Designing a minibinder against a Bacillota PilT domain protein

The site on this PilT domain protein posed a mixed chemical problem: a binder had to cover exposed hydrophobic side chains on the target's helices while accommodating the acidic, basic and polar groups around them. All structures and binding outcomes described here were computed predictions, not measurements.

Target sequence: MIKVFDAYAVLCWMQEEPGASYIEDLMEKAEKGSLDIRISAINIGEVVYRLIKVGREQDAALFMSDVTRHVFPWKVMPATNARVWEAARLKGRYSISYADAFVLALANETRGEIVTRDPEILEACEHGGFTLDPFAKGDRF

Starting binder, three helices and 64 residues: VDENWVEMFAEIAKEPGALEKFIAALRTQIARNKAEGDTSEPSLGGIAFLEEVLERVEEELAKQ

Predicted complex (target, then binder):
């Protein structure tokens, strides 16, 4: 089973927001090899950017270090030309950010479940053929 | 470091002092990683990546 994380899911886990324990459980399953977690390199950059914007530059630098050292149990998916073109198509169809479009592009490519509570992605999924992980429906488990 | 990161640095630069704070954070993290003494490929690759990012953020700051 493939799960697609966005920046919301990562930040939720890092900052211990409501639902963080659910995200941690998914990551534990991925460490054991029972789950496949993927995240776009574009969304990794979005995590870094959002940390810097709120004055957490050291947390951003640590996150970058941990990503490149393969600390996290996810696969970072590069922004290949094919993924960029698919993201552009999706951004033209849905009212979403550029970073959100890569989440949807990965979900289409992998047929994976999107792990997010980002309102724009949730709105796109209501009108598209995307599958949301149960994380999207609850503020707790 | 791809073009998405370059655009991100330009956006960060709009906030006074933000690039300088990020540079300081990068230098701190590089020093911490080097102090660990881990010579594995992932560790050395991580240091190299952080050093590349640092150089690019310093270049962006110099443009301001």
């Amino acid at each position: 089973m493939i799960k697609v994380f966005d920046a919301y899911a990562v930040l939720c886990w890092m900052q211990e927001e409501p639902g963080a324990s659910y995200i941690e459980d998914l990551m534990e399953k991925a460490e054991k090899g029972s789950l496949d977690i993927r995240i776009s390199a574009i969304n990794i950059g979005e995590v870094v950017y959002r940390l810097i914007k709120v004055g957490r530059e050291q947390d951003a630098a640590l996150f970058m270090s941990d990503v490149t050292r393969h600390v996290f149990p996810w696969k970072v998916m590069p922004a290949t030309n094919a993924r960029v073109w698919e993201a552009a198509r999706l951004k033209g169809r849905y009212s979403i950010s550029y970073a959100d479009a890569f989440v949807l592009a990965l979900a289409n490519e992998t047929r994976g479940e999107i792990v997010t509570r980002d309102p724009e992605i949730l709105e796109a999924c209501e009108h598209g053929g995307f599958t949301l992980d149960p994380f999207a429906k609850g503020d707790r488990f | 470091v791809d073009e998405n990161w370059v655009e991100m640095f330009a956006e960060i630069a709009k906030e006074p002092g933000a690039l300088e704070k990020f540079i300081a954070a990068l230098r701190t993290q590089i020093a911490r990683n080097k102090a660990e003494g881990d010579t594995s490929e992932p560790s050395l690759g991580g240091i190299a990546f952080l050093e590349e990012v640092l150089e690019r953020v310093e270049e962006e700051l110099a443009k301001q």

Each variant was built on and compared with the reference, the best design up to that point. All substitutions were in the binder.

1. I12E replaced a helix 1 isoleucine that lay against target Y49 and I52. The predicted consequence for complex formation was a large loss. The glutamate kept Y49 and made a backbone hydrogen bond with it, but left I52, suggesting that charge suited this hydrophobic patch poorly.

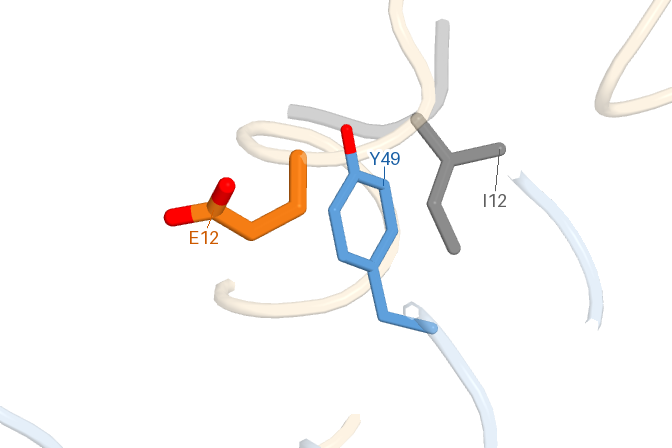
I12E beside target Y49, with the old side chain gray, the new one orange and the target residue blue. Each close-up shows one of several predicted models, with close polar atoms joined by dashes; the discussion ignores those that don't recur across predictions.

2. F22M changed a helix 2 ring that touched target I52, E57 and M64. The variant was predicted to bind about as well as the reference and was not retained. Methionine traded M64 for target A61, so a flexible hydrophobe apparently could stand in.

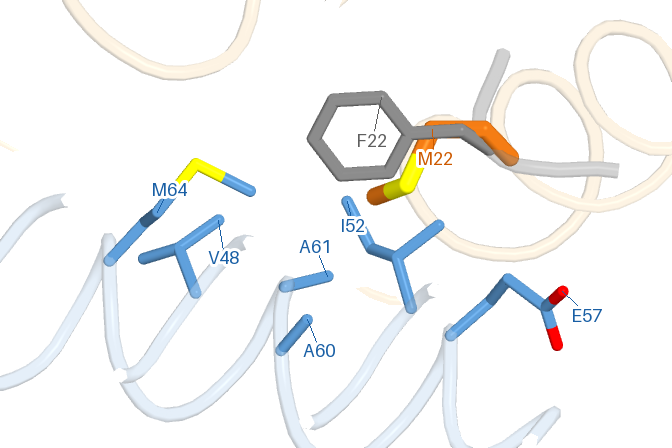
F22M among target V48, I52, E57, A60, A61 and M64.

3. E11R and K21Q altered residues that grazed target Y49 and rested on target E57, respectively. Together they appeared to strongly disfavor modelled binding. The arginine found no stable partner, while the glutamine stayed on E57 without a complementary charge. Either could have been responsible.

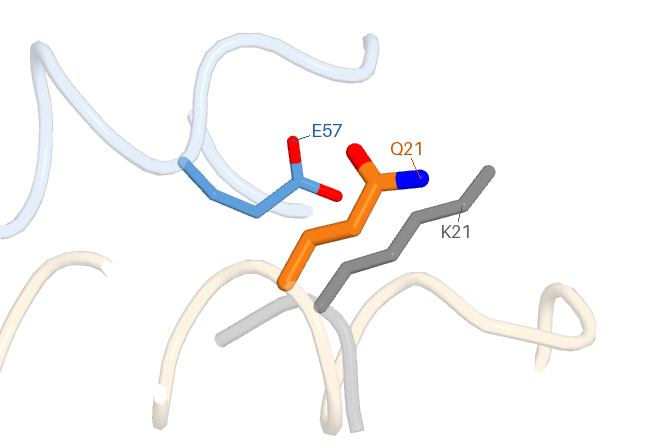
K21Q beside target E57.

4. L26K and T28P replaced helix 2 residues touching target M64 and Q58, respectively. Predicted affinity was severely compromised. No reliable bound arrangement emerged; proline may have disrupted the helix, or lysine the hydrophobic packing.

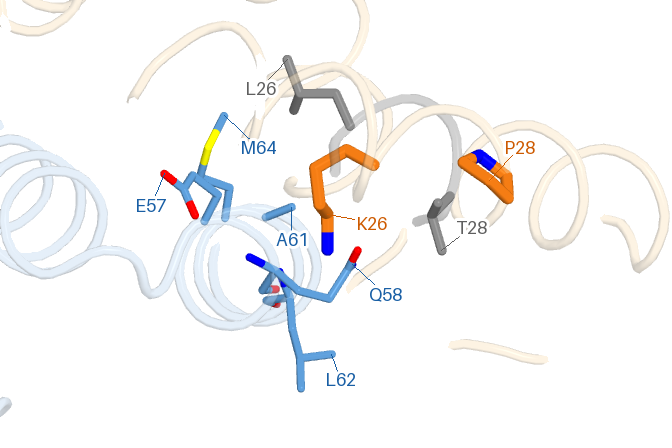
L26K and T28P overlaid on the reference pose near target E57, Q58, A61, L62 and M64.

5. L50I and V53Y changed two helix 3 residues on target M64, with the leucine also reaching target S65. Computed binding was far worse than the reference's. Tyrosine kept M64, but isoleucine held only S65. Altered branching or aromatic bulk may have spoiled the fit.

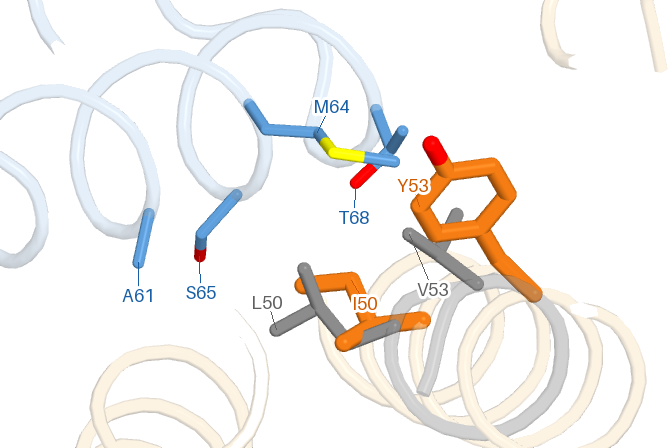
L50I and V53Y near target A61, M64, S65 and T68.

6. K21R and N33R replaced a helix 2 lysine on target E57 and an asparagine hydrogen-bonded to target S65. The model estimated that the pair boosted binding, and it became the reference. Binder R21 formed a salt bridge with E57, while binder R33 hydrogen-bonded to target S65 and T68. These bonds plausibly outweighed placing R33 against the like-charged target R69.

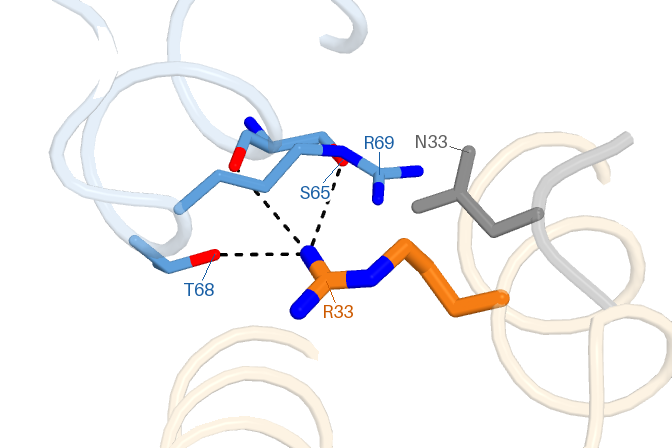
N33R beside target S65, T68 and R69.

7. R21P and F22M replaced the arginine paired with target E57 and the ring nestled among target V48, I52, A60 and their neighbors. The predicted result was a large loss of binding, with no dependable complex. Since F22M alone had been tolerated, suspicion fell on proline, which removes the charge and can distort a helix.

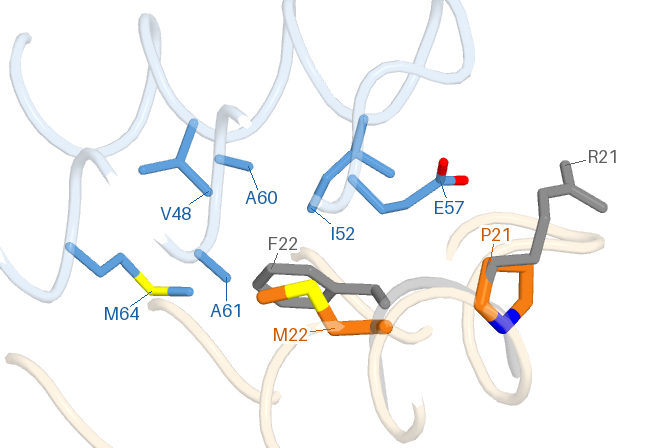
R21P and F22M near target V48, I52, E57, A60, A61 and M64.

8. V53L lengthened a helix 3 side chain touching target M64. This binder was predicted to hold the target better than the reference and was carried forward. Leucine still met M64, perhaps more snugly. Elsewhere, binder N4 gained a hydrogen bond to the target A79 backbone and binder E7 one to target Y49, suggesting a subtle reseating.

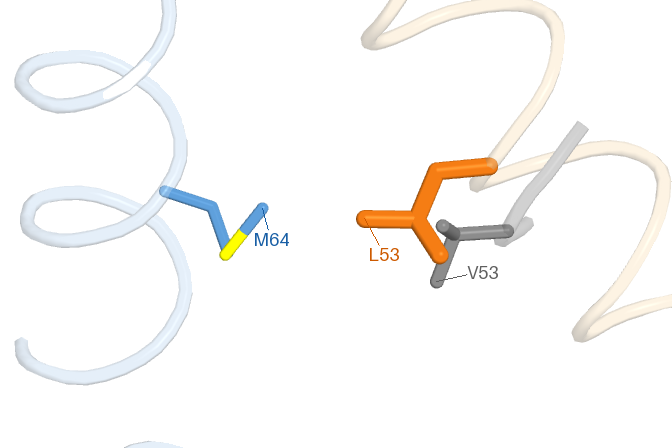
V53L beside target M64.

9. E11A and A18G trimmed a glutamate on target Y49 and an alanine skimming target I52 and E57. Jointly they appeared to disfavor computed binding. Binder A11 only brushed Y49, and binder E7 lost it altogether. Reduced cover of that ring, or glycine loosening helix 2, could explain the decline.

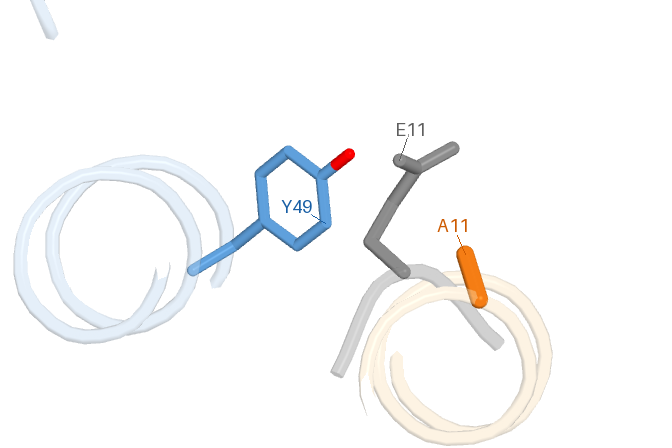
E11A beside target Y49.

10. E11Y and R33Y replaced the glutamate on target Y49 and the arginine bonded to target S65 and T68. Expected affinity fell sharply. The binder could not be placed with confidence, leaving no contacts to explain why.

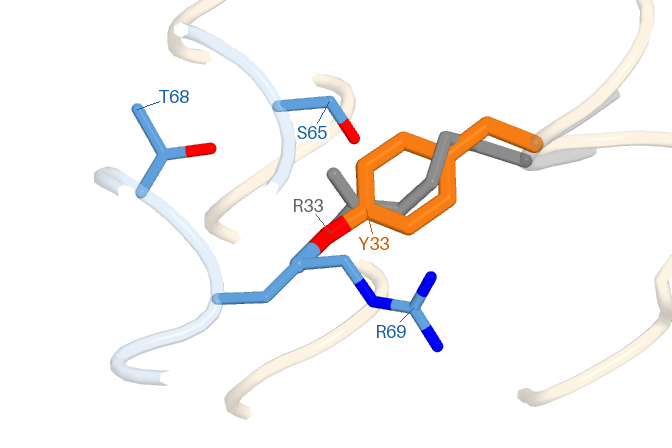
R33Y near target S65, T68 and R69.

11. E7G and A25E changed a glutamate contacting target Y49 and Y98 and an alanine against target E57 and Q58. Predicted binding was worse than that of the reference. Glycine gave up the Y49 hydrogen bond and both ring contacts, while the new glutamate sat beside acidic E57. Both were plausible costs.

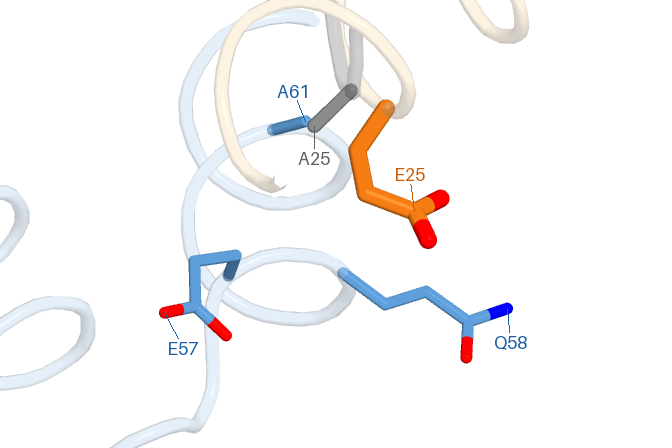
A25E near target E57, Q58 and A61.

12. E3D and A25L altered a loop residue hydrogen-bonded to target Y98 and the alanine facing target E57 and Q58. The model estimated greatly diminished binding and gave no trustworthy pose. Aspartate may have been too short, or leucine too bulky.

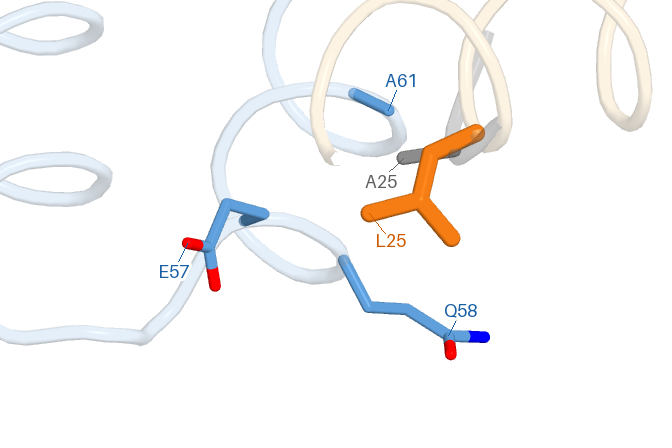
A25L near target E57, Q58 and A61.

13. L26I and L50Y replaced one leucine on target A61 and another spanning target M64, S65 and T68. Modelled complex formation suffered heavily. Isoleucine lost steady contact, and tyrosine hydrogen-bonded to the A61 backbone but left M64 and T68. The new bond apparently could not repay the lost packing.

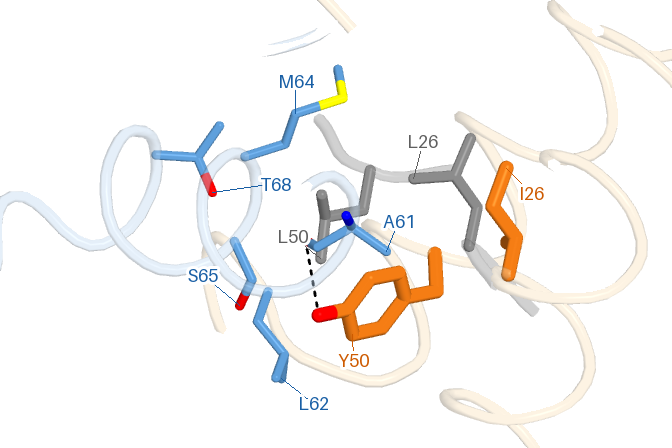
L26I and L50Y near target A61, L62, M64, S65 and T68.

14. N4F and Q29V changed a loop asparagine contacting target A41 and A79 and a glutamine on target A61, L62 and S65. The variant was expected to bind about as well as the reference, which stayed in place. Phenylalanine moved to target I42 and Y98, and valine kept A61 and L62. New hydrophobic contact may have offset lost hydrogen bonds.

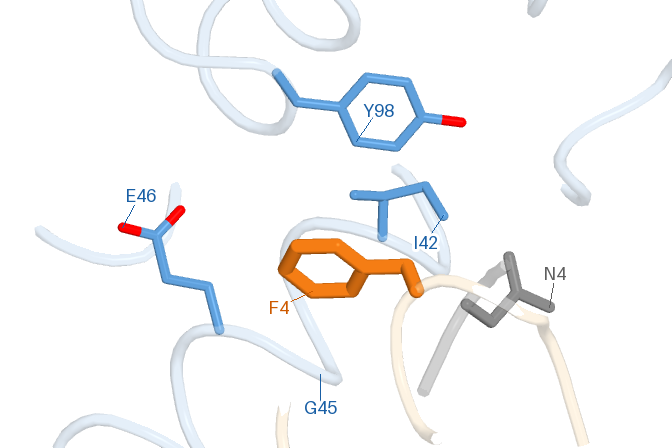
N4F near target I42, G45, E46 and Y98.

15. F49T and L50V shrank two helix 3 residues that both covered target M64 and T68. In combination they strongly disfavored predicted binding. Threonine scarcely reached T68 and valine touched only target S65, so poorer burial of M64 was the likely cost.

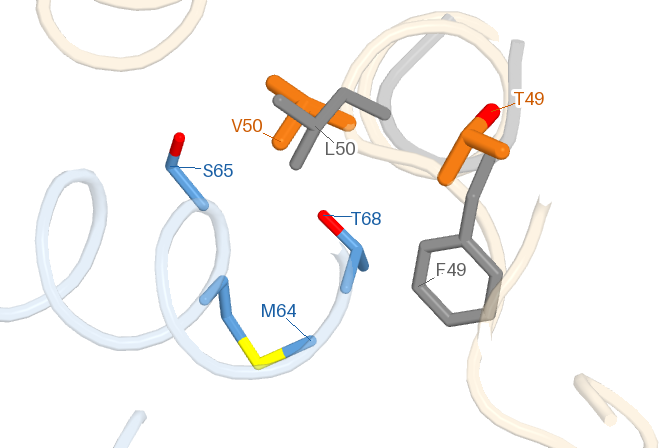
F49T and L50V near target M64, S65 and T68.

16. L50D and L53K put charges in place of two leucines on target M64. Computed affinity was badly compromised. Neither new residue kept steady contact, consistent with the penalty for stripping water from charged groups against a nonpolar surface.

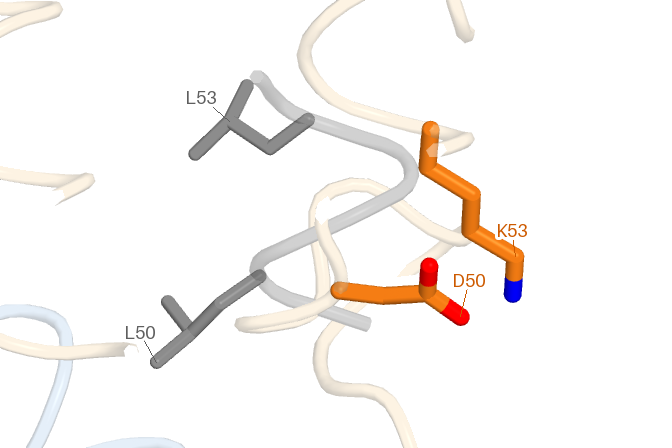
L50D and L53K, with the old binder overlaid on the new pose.

17. P42E and V57A changed two helix 3 residues that had no persistent target contact in the reference. Predicted binding was better, and the pair was carried forward. Glutamate now touched target H70, while alanine still lacked a partner. The new contact or an adjustment within helix 3 might have helped, but the two effects were not separated.

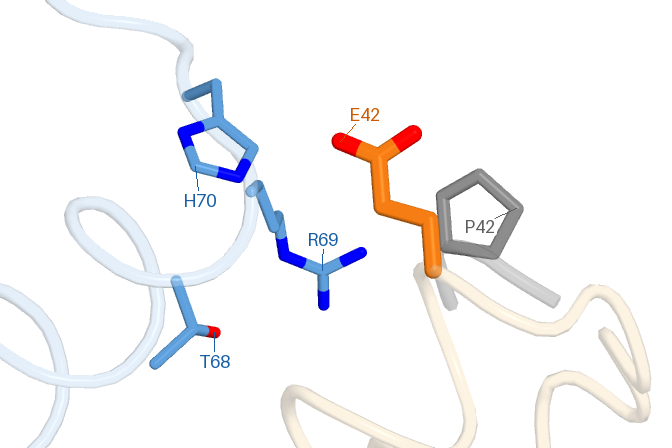
P42E near target T68, R69 and H70.

18. R33T and L53M replaced the arginine bonded to target S65 and T68 and the leucine on target M64. The model estimated that binding diminished. Methionine retained M64, whereas the short threonine lost the hydrogen bonds, a plausible cause though not an isolated one.

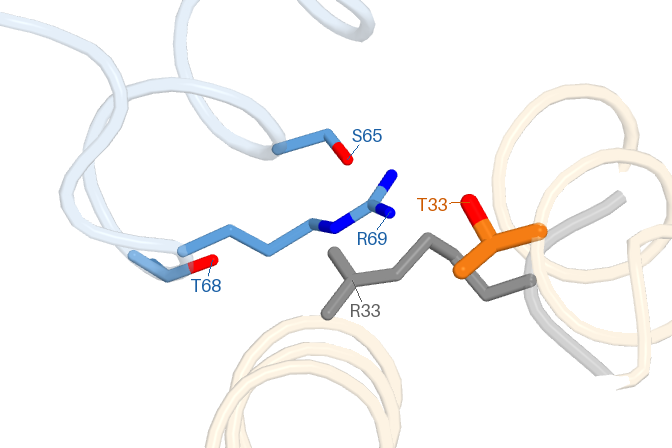
R33T near target S65, T68 and R69.

19. A25D replaced the helix 2 alanine against target E57 and Q58. Its predicted effect on complex formation was a loss. Aspartate kept both contacts and added a hydrogen bond to the Q58 backbone, but crowding or repulsion from E57 probably outweighed it.

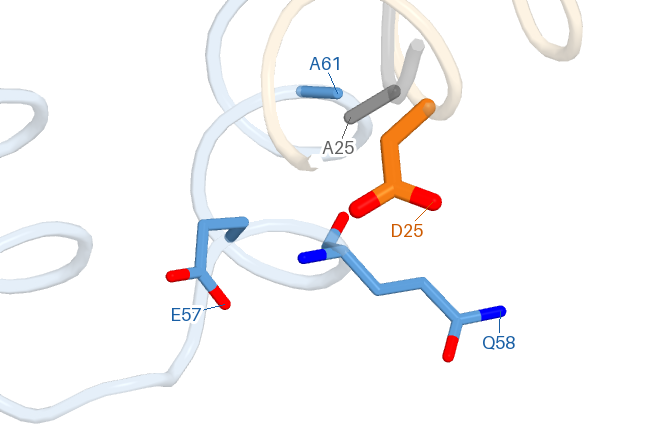
A25D near target E57, Q58 and A61.

The best design was variant 17, which carried K21R, N33R, P42E, V53L and V57A. It had a confidently modelled interface and was predicted to bind far better than the starting binder.

Final sequence: VDENWVEMFAEIAKEPGALERFIAALRTQIARRKAEGDTSEESLGGIAFLEELLERAEEELAKQ

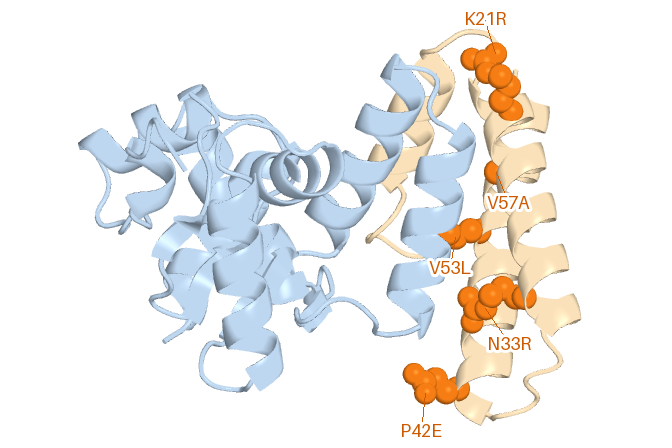
The final complex, with the target pale blue, the binder pale orange and the side chains that differ from the start as orange spheres.

The predictions favored a hydrophobic center. Binder W5, M8, I12 and F22 covered the target helix bearing G45, V48, Y49 and I52, with methionine tolerated at position 22. Binder F49, L50 and L53 gathered around target M64. Leucine outperformed valine at 53, and every variant that replaced L50 fared far worse, although each carried a second substitution.

Around that center, the predictions favored long polar side chains: binder E7 and E11 at target Y49, binder R21 at target E57, binder R33 at target S65 and T68, and binder E42 at target H70. The arginines were introduced as a pair, and E42 arrived with A57, so their individual contributions remained uncertain. A small alanine suited binder position 25, opposite target E57 and Q58.

The predictions argued against acidic residues at binder positions 12 and 25. On the less direct evidence of paired substitutions, they also disfavored proline in helix 2 and charged or shortened side chains over target M64. An added hydrogen bond did not by itself ensure better predicted binding, especially where hydrophobic packing was lost.